# Mutational analysis of a minibinder against bacterial single-stranded DNA-binding protein

The target is a bacterial single-stranded DNA-binding protein.

Target sequence: MNAMKNRVQLIGNLGKDPEVRAIDNGNKMARMSIATSETYQNNKGEKVTDTQWHTVVAWGKTAELVEKLLTKGSEVALEGKLVNRSYTDKDGQKKFITEVVAQEFLLLTKKTA

Starting binder sequence: SYMAVARRTAAHVERYFAGRGGRVLSIVRRHRDDDYAVFAITMRIDGRRRTFYLFIPNRNHHR

Predicted complex (target, then binder):
């Protein structure tokens, strides 16, 4: 079980407050949308920013900490793993999603009103 | 180990702040229980000290 085989590092900002739900046995799940940005110069010397959005989920105690500590605009450095999952919807259609499951995080800044 | 994760994360954040003179000054465990650990990572950034808190859940108890 070597974390090196599936390791994701993201440093970015939450686009909205975490979405937190209670699940079986009193455990919690938190879903986050995290923006990562890369800036480069185009051919005219103008700075251009490319932003990617990542769905990040947390479970259990990690979800509790996310709920307590992170809000819209929070800047976070996190590590986790990619998880590909499927489910069958109510119409019988198989759907596929890719998420980062957060394992550890560090709060860099809190940008709330 | 928790300290190994803390050192790796501190190194990543140090590189993130490299353009602002980022330098890790200390890594101190503030809390540990069966569920998670908390580390205080103190850095110099833009000539000032900043302390960040790292939260590491215990993955061995999630099986």
């Amino acid at each position: 079980m070597n974390a090196m085989k599936n390791r994701v590092q993201l440093i970015g900002n939450l686009g909205k407050d975490p979405e937190v739900r209670a699940i079986d046995n009193g455990n919690k799940m938190a879903r986050m949308s995290i923006a990562t940005s890369e800036t480069y110069q185009n051919n005219k010397g103008e700075k251009v920013t490319d932003t990617q959005w990542h769905t990040v989920v947390a479970w259990g105690k990690t979800a509790e900490l996310v709920e307590k500590l992170l809000t819209k605009g929070s800047e976070v450095a996190l590590e986790g793993k990619l998880v590909n999952r499927s489910y069958t919807d109510k119409d019988g259609q198989k759907k596929f999603i890719t998420e980062v499951v957060a394992q550890e995080f560090l709060l860099l800044t809190k940008k709330t009103a | 180990s928790y300290m190994a994760v803390a050192r790796r994360t501190a190194a990543h954040v140090e590189r993130y702040f490299a353009g602002r003179g980022g330098r890790v000054l200390s890594i101190v465990r503030r809390h540990r229980d069966d569920d998670y650990a908390v580390f205080a990572i103190t850095m110099r950034i833009d000539g000032r000290r900043r302390t960040f808190y790292l939260f590491i859940p215990n993955r061995n108890h999630h099986r």

All structures and changes in binding described here are computed predictions, and none has been checked by experiment.

## Step 1: Y36W

Tyr36, on the binder's second strand, rests against Lys61 and Leu65 of a target helix. Its mutation to tryptophan is disfavored by the calculation, so the starting design remains the current lead. No reliable binding pose emerges for the variant. The larger indole may fit poorly against the helix.

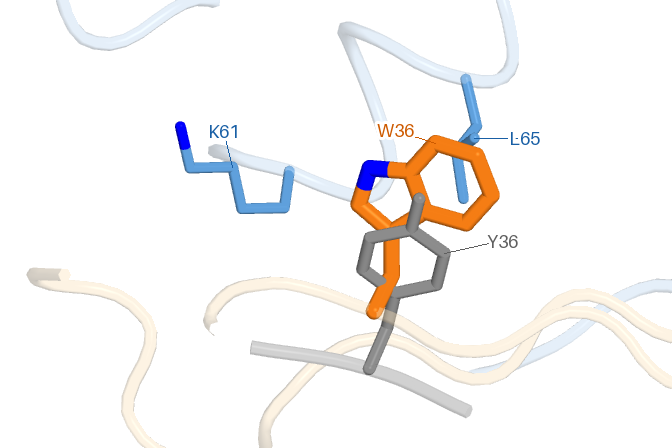
Y36W near target Lys61 and Leu65, with the old side chain in gray, the new one in orange and target residues in blue. Throughout, dashed lines are the polar contacts of just the one model drawn; some don't hold up in repeat predictions, and the text doesn't count them.

## Step 2: R8D and L54I

Arg8, on the binder's helix, forms salt bridges with target Glu79 and Glu104 while lying near the like-charged Arg7. Binder Leu54, on the third strand, contacts target Glu104, Phe105 and Leu106. The double mutant is a poorer predicted binder and cannot be placed with confidence. Aspartate would probably repel the glutamates, but its effect cannot be separated from that of the isoleucine.

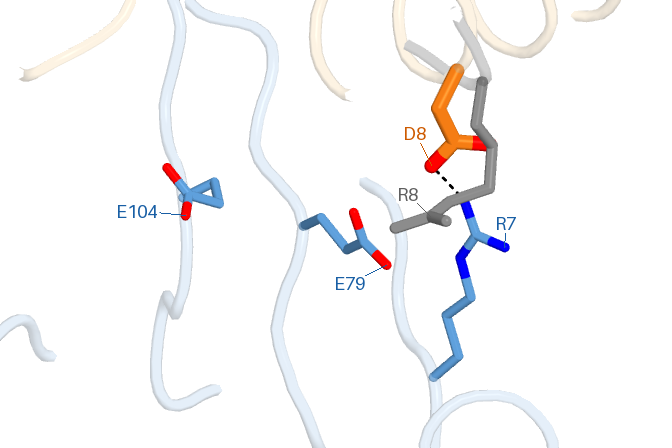
R8D with target Arg7, Glu79 and Glu104.

## Step 3: L54Y

Binder Leu54, which lies across the target strand from Glu104 to Leu106, now becomes tyrosine. This is predicted to destabilize the complex, and the resulting pose is uncertain. The binder and target strands pair right beside this position, which may leave little room for a side chain of a different shape.

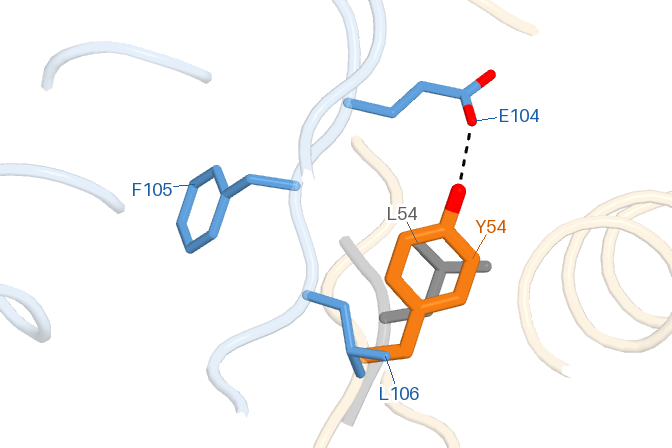
L54Y with target Glu104, Phe105 and Leu106.

## Step 4: F17R

Phe17, on the binder's helix, makes a nonpolar contact with target Leu108. Arginine in its place is predicted to be damaging. Although the model offers no dependable new contacts, a charged side chain is plausibly a worse cover for leucine than an aromatic ring.

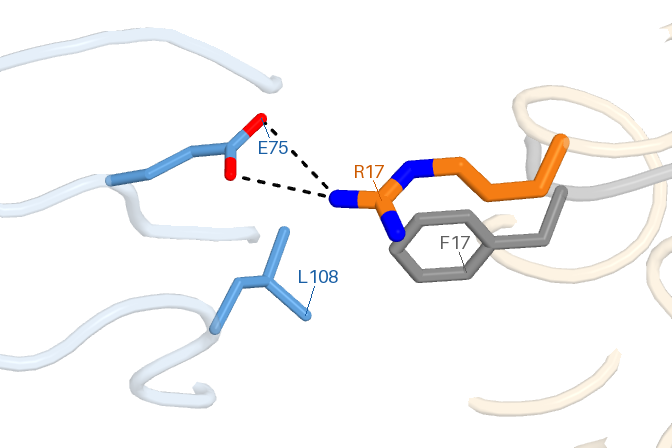
F17R with target Glu75 and Leu108.

## Step 5: R8V

Valine replaces binder Arg8, the salt-bridge partner of target Glu79 and Glu104 and a neighbor of target Arg7. The calculation disfavors the mutation and settles on no clear pose. The loss occurs without any added negative charge, suggesting that attraction to the glutamates outweighs repulsion from Arg7.

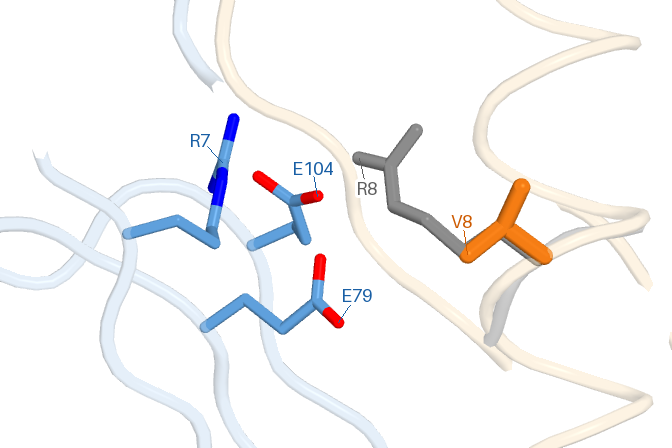
R8V overlaid on the lead's pose, with target Arg7, Glu79 and Glu104.

## Step 6: Y16M and L54R

Tyr16, on the binder's helix, lies against target Ile11, Glu75 and Leu108 and hydrogen-bonds to Glu75. Binder Leu54 touches target Glu104, Phe105 and Leu106. Together the mutations are predicted to destabilize the complex, whose geometry becomes uncertain. The loss of the phenol ring, the new charge beside nonpolar target residues, or both could be responsible.

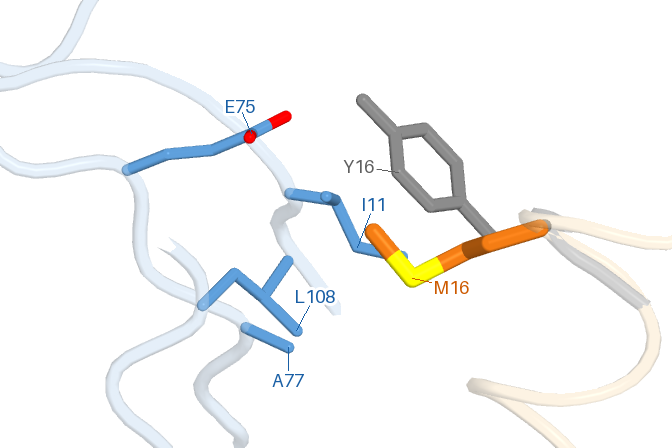
Y16M overlaid on the lead's pose, with target Ile11, Glu75, Ala77 and Leu108.

## Step 7: L54F

Phenylalanine takes the place of binder Leu54 over target Glu104, Phe105 and Leu106. The result is a poorer predicted binder with no trustworthy pose. Because phenylalanine and tyrosine both lose to leucine, the bulk or rigidity of the ring is a likelier cause than the tyrosine hydroxyl.

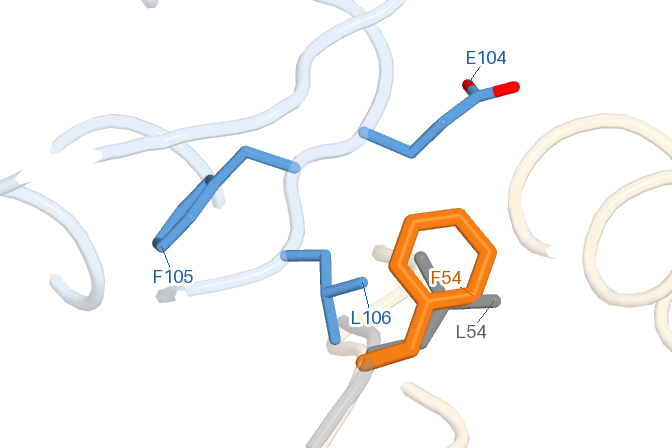
L54F with target Glu104, Phe105 and Leu106.

## Step 8: Y16I

This step changes only binder Tyr16, which spans target Ile11 and Leu108 and hydrogen-bonds to Glu75. Isoleucine is disfavored by the calculation, and its contacts cannot be assigned reliably. It is hydrophobic but shorter and without a hydroxyl, so it probably reaches less of this mixed polar and nonpolar patch.

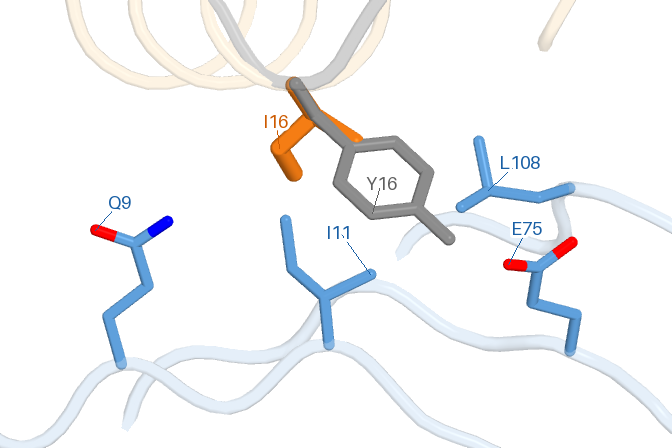
Y16I overlaid on the lead's pose, with target Gln9, Ile11, Glu75 and Leu108.

## Step 9: V13E

Val13, on the binder's helix, only grazes target Ala77, Leu106 and Leu108. Glutamate here is predicted to be damaging and leaves the binder's placement in doubt. These neighbors are all nonpolar, so a carboxylate would presumably lose water on binding without gaining a partner.

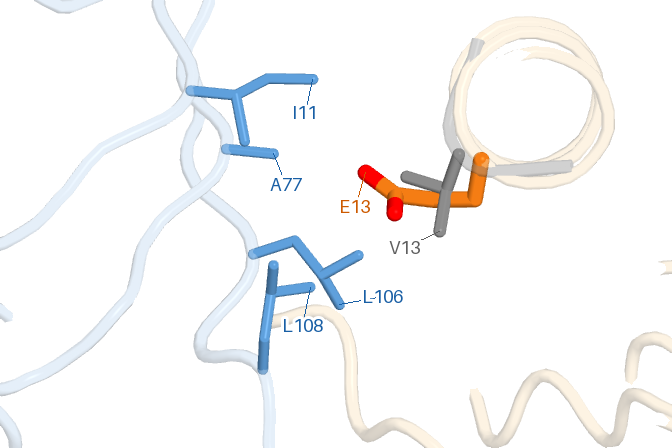
V13E with target Ile11, Ala77, Leu106 and Leu108.

## Step 10: Y16F

This mutation keeps the ring of binder Tyr16, which meets target Ile11 and Leu108, and removes the hydroxyl that bonds to target Glu75. It is predicted to destabilize the complex, and no convincing pose is found. Since the hydroxyl is the only difference, the hydrogen bond appears to be an important part of what tyrosine contributes.

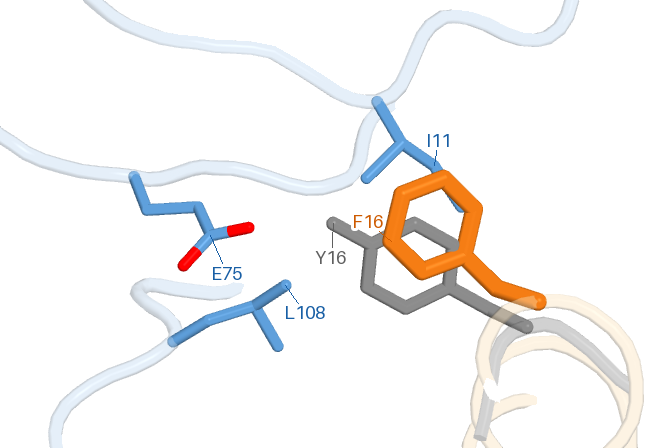
Y16F with target Ile11, Glu75 and Leu108.

## Step 11: F52I

Phe52, on the binder's third strand, covers target Leu106 and Leu108. The isoleucine variant is a poorer predicted binder, and the starting design is still the current lead. Without a well-defined complex the reason is tentative, but a smaller, branched side chain may not span the leucines as the ring does.

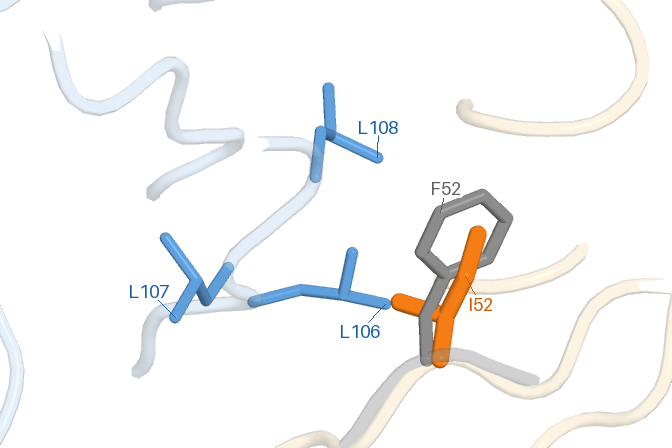
F52I overlaid on the lead's pose, with target Leu106, Leu107 and Leu108.

## Step 12: H12M

His12, on the binder's helix, leans on target Gln9 and hydrogen-bonds to both Gln9 and Glu79. Methionine is strongly favored by the calculation, and the H12M variant becomes the current lead.

Met12 gives up those hydrogen bonds, stays against target Gln9 and extends to Ile11. Next to it, binder Val13 now makes full contact with target Leu106. A longer, flexible side chain probably fits this part of the target's sheet better than a rigid imidazole and may let the helix sit more snugly.

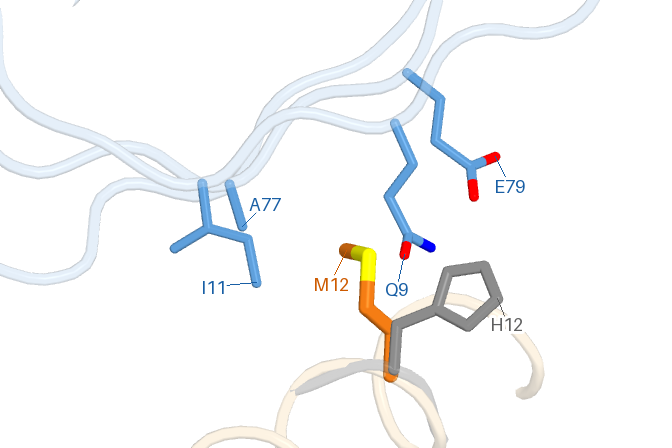
H12M with target Gln9, Ile11, Ala77 and Glu79.

## Step 13: F52E

In the new lead, glutamate replaces binder Phe52 over target Leu106 and Leu108. The mutation is predicted to be severely damaging, with no credible bound arrangement, and is discarded. Taken with F52I, this suggests that the leucines need a broad nonpolar partner, which a carboxylate cannot supply.

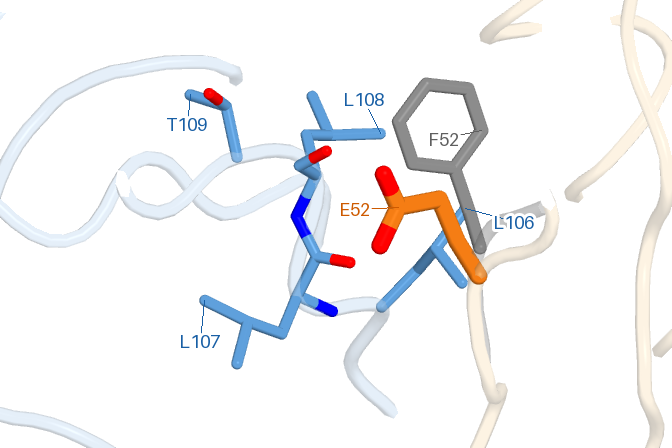
F52E with target Leu106, Leu107, Leu108 and Thr109.

## Step 14: F55Y

Phe55, on the binder's third strand, contacts target Leu65, Leu69 and Phe105, and its backbone hydrogen-bonds to that of Phe105. Tyrosine is predicted to stabilize the complex, so F55Y joins H12M in the current lead.

Tyr55 keeps the same partners and the backbone bond. Nearby, binder Pro57 trades contact with target Gln103 for Thr62, while binder Arg59 comes against Gln103. The added hydroxyl has no modelled hydrogen bond to the target, and the contacts do not clearly explain the gain.

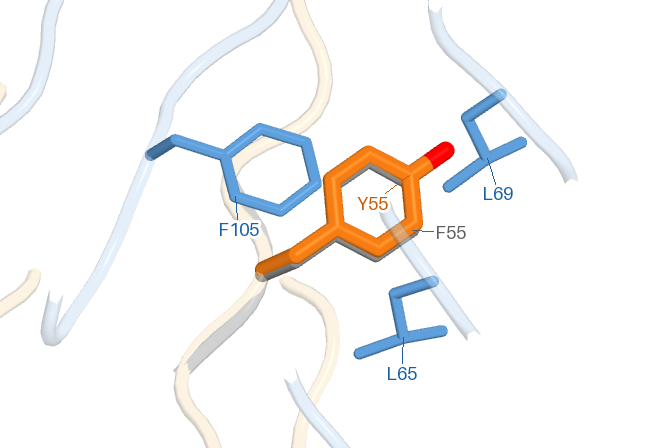
F55Y with target Leu65, Leu69 and Phe105.

## Step 15: V13F and F52Y

Binder Val13 and Phe52 both touch target Leu106, and Phe52 also reaches Leu108. Changing them together gives a much poorer predicted binder, and neither mutation is kept.

Phe13 contacts target Ala77, Leu106 and Leu108, and Tyr52 stays on both leucines. However, binder Thr9 loses target Leu106, binder Phe17 loses target Leu108, and the hydrogen bond from binder Tyr16 to target Glu75 breaks. All of these losses lie along the binder's helix, suggesting that Phe13 wedges it away from the target, although Tyr52 may also contribute.

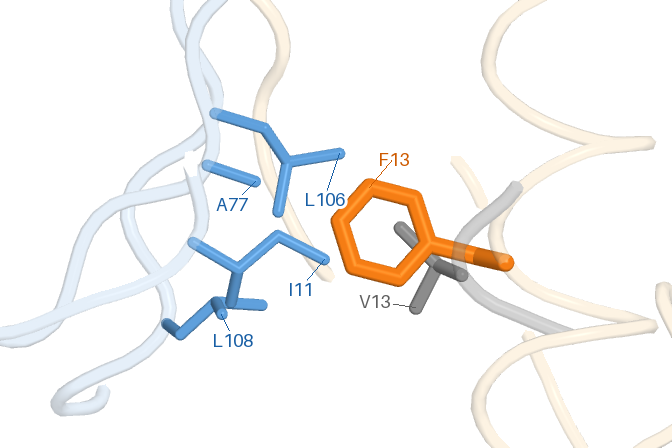
V13F with target Ile11, Ala77, Leu106 and Leu108.

## Step 16: M12R

Binder Met12, which in the current lead lies against target Gln9, becomes arginine. The mutation is predicted to be tolerated with no clear gain, so methionine stays.

Arg12 contacts target Gln9 and Glu79, forming a hydrogen bond with the former and a salt bridge with the latter. Binder Leu54 and Pro57 also pick up target Glu104 and Gln103, respectively. The new charge lies close to target Arg7, which may offset these gains. Arginine and methionine are both long and flexible, which perhaps explains why either suits this position.

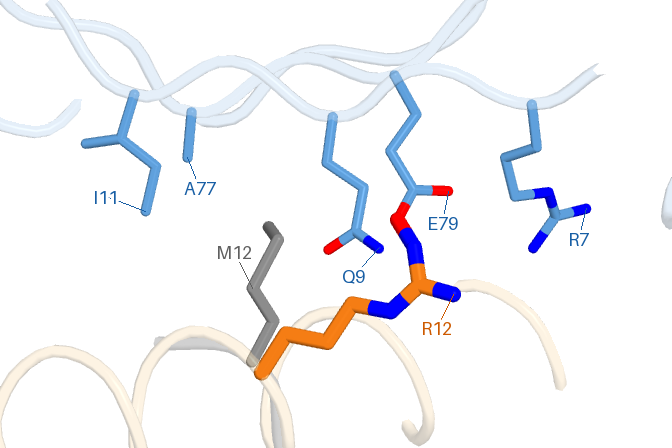
M12R with target Arg7, Gln9, Ile11, Ala77 and Glu79.

## Step 17: V5H and M12Q

On the binder's helix, Val5 touches target Glu104 and Met12 touches target Gln9. The paired mutations are predicted to destabilize the complex greatly and are dropped. The variant has no dependable pose. Histidine may crowd Glu104, or glutamine may offer neither the nonpolar packing of methionine nor the salt bridge of arginine, but this step cannot distinguish the two.

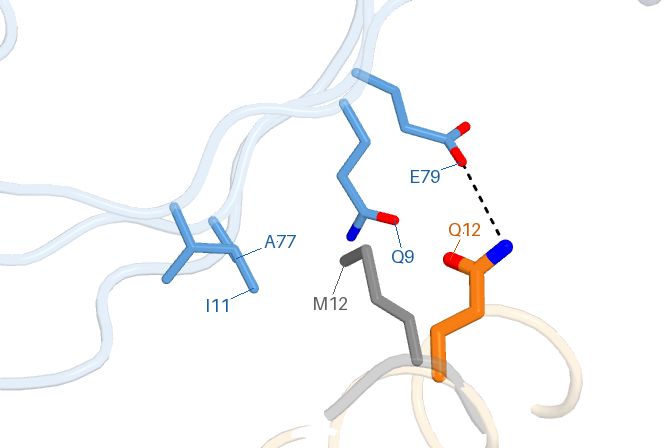
M12Q with target Gln9, Ile11, Ala77 and Glu79.

## Step 18: T9F and D35S

Thr9, on the binder's helix, touches target Leu106, while Asp35, in a binder loop, lies against target Lys61. The combination is predicted to be advantageous, and both mutations enter the current lead.

Phe9 spreads across neighboring target strands, meeting Ala77, Leu78, Glu79, Glu104, Phe105 and Leu106, while Ser35 stays beside Lys61. Binder Met12 adds contacts with target Ile11 and Glu79. Binder Arg8 settles against Glu79 but gives up its salt bridge with Glu104. The broader aromatic packing is a plausible source of the gain, though neither mutation is tested alone.

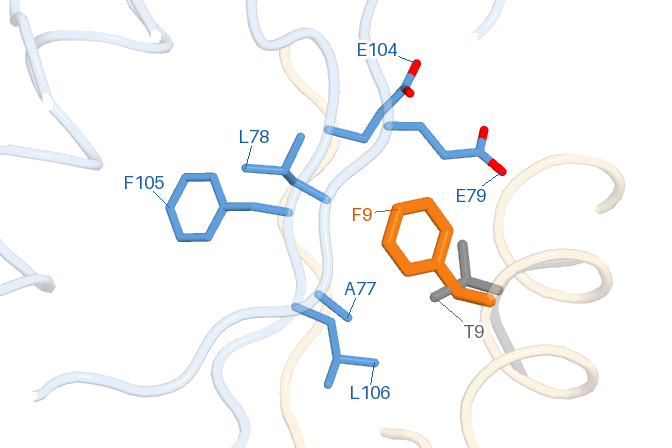
T9F with target Ala77, Leu78, Glu79, Glu104, Phe105 and Leu106.

## Step 19: F9Y

A hydroxyl is added to binder Phe9, whose ring lies over target Ala77 to Glu79 and Glu104 to Leu106. Predicted binding is essentially unchanged, and the current lead retains phenylalanine.

Tyr9 hydrogen-bonds to the backbones of target Glu79 and Glu104 and to the Glu104 side chain, but no longer contacts Ala77 or Phe105. Elsewhere, binder Pro57 gains contact with target Glu104, and binder Arg8 stops packing against target Arg7. The new hydrogen bonds may only repay the lost packing and the cost of taking the hydroxyl out of water.

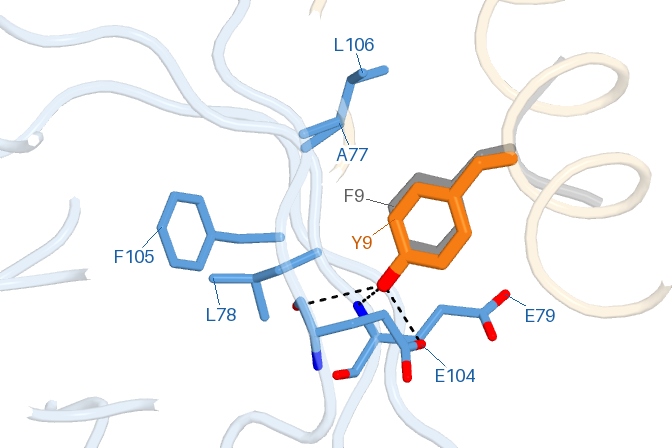
F9Y with target Ala77, Leu78, Glu79, Glu104, Phe105 and Leu106.

## Final design and target preferences

The best design is the lead from step 18, which carries T9F, H12M, D35S and F55Y. It is a far better predicted binder than the starting design, and its interface is modelled with confidence.

Final binder sequence: SYMAVARRFAAMVERYFAGRGGRVLSIVRRHRDDSYAVFAITMRIDGRRRTFYLYIPNRNHHR

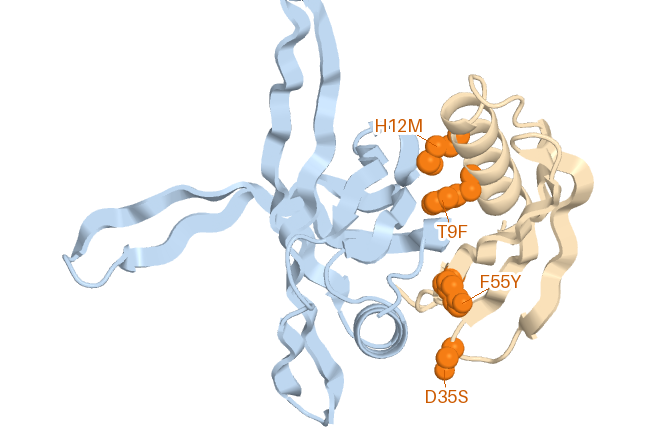
The final complex, with the target in pale blue, the binder in pale orange and the side chains that differ from the start as orange spheres.

The predictions favor a binder that pairs a strand with the target's strand around Phe105 and lays a helix over the adjoining sheet. Binder Tyr53 and Tyr55 make the pairing through backbone hydrogen bonds to target Leu107 and Phe105. Along this binder strand, the preferred side chains are phenylalanine at 52 over target Leu106 and Leu108, leucine at 54, and tyrosine at 55 toward target Leu65 and Leu69. Binder Tyr36 covers the target helix alongside Ser35, which is supported only in combination with Phe9.

On the binder's helix, the calculations favor arginine at 8 near target Glu79, an aromatic ring at 9, and a long, flexible methionine or arginine at 12. They also favor a small nonpolar residue at 13, tyrosine at 16 with its hydroxyl on target Glu75, and phenylalanine at 17 against target Leu108.

The predictions argue against charges at binder positions 13, 17 and 52, which face the target's leucines, and against removing Arg8 or the Tyr16 hydroxyl. Extra bulk is disfavored at 36 and 54, and probably at 13. Added polar bonds at 9 and 12 bring no clear predicted benefit over nonpolar side chains that already fit the surface.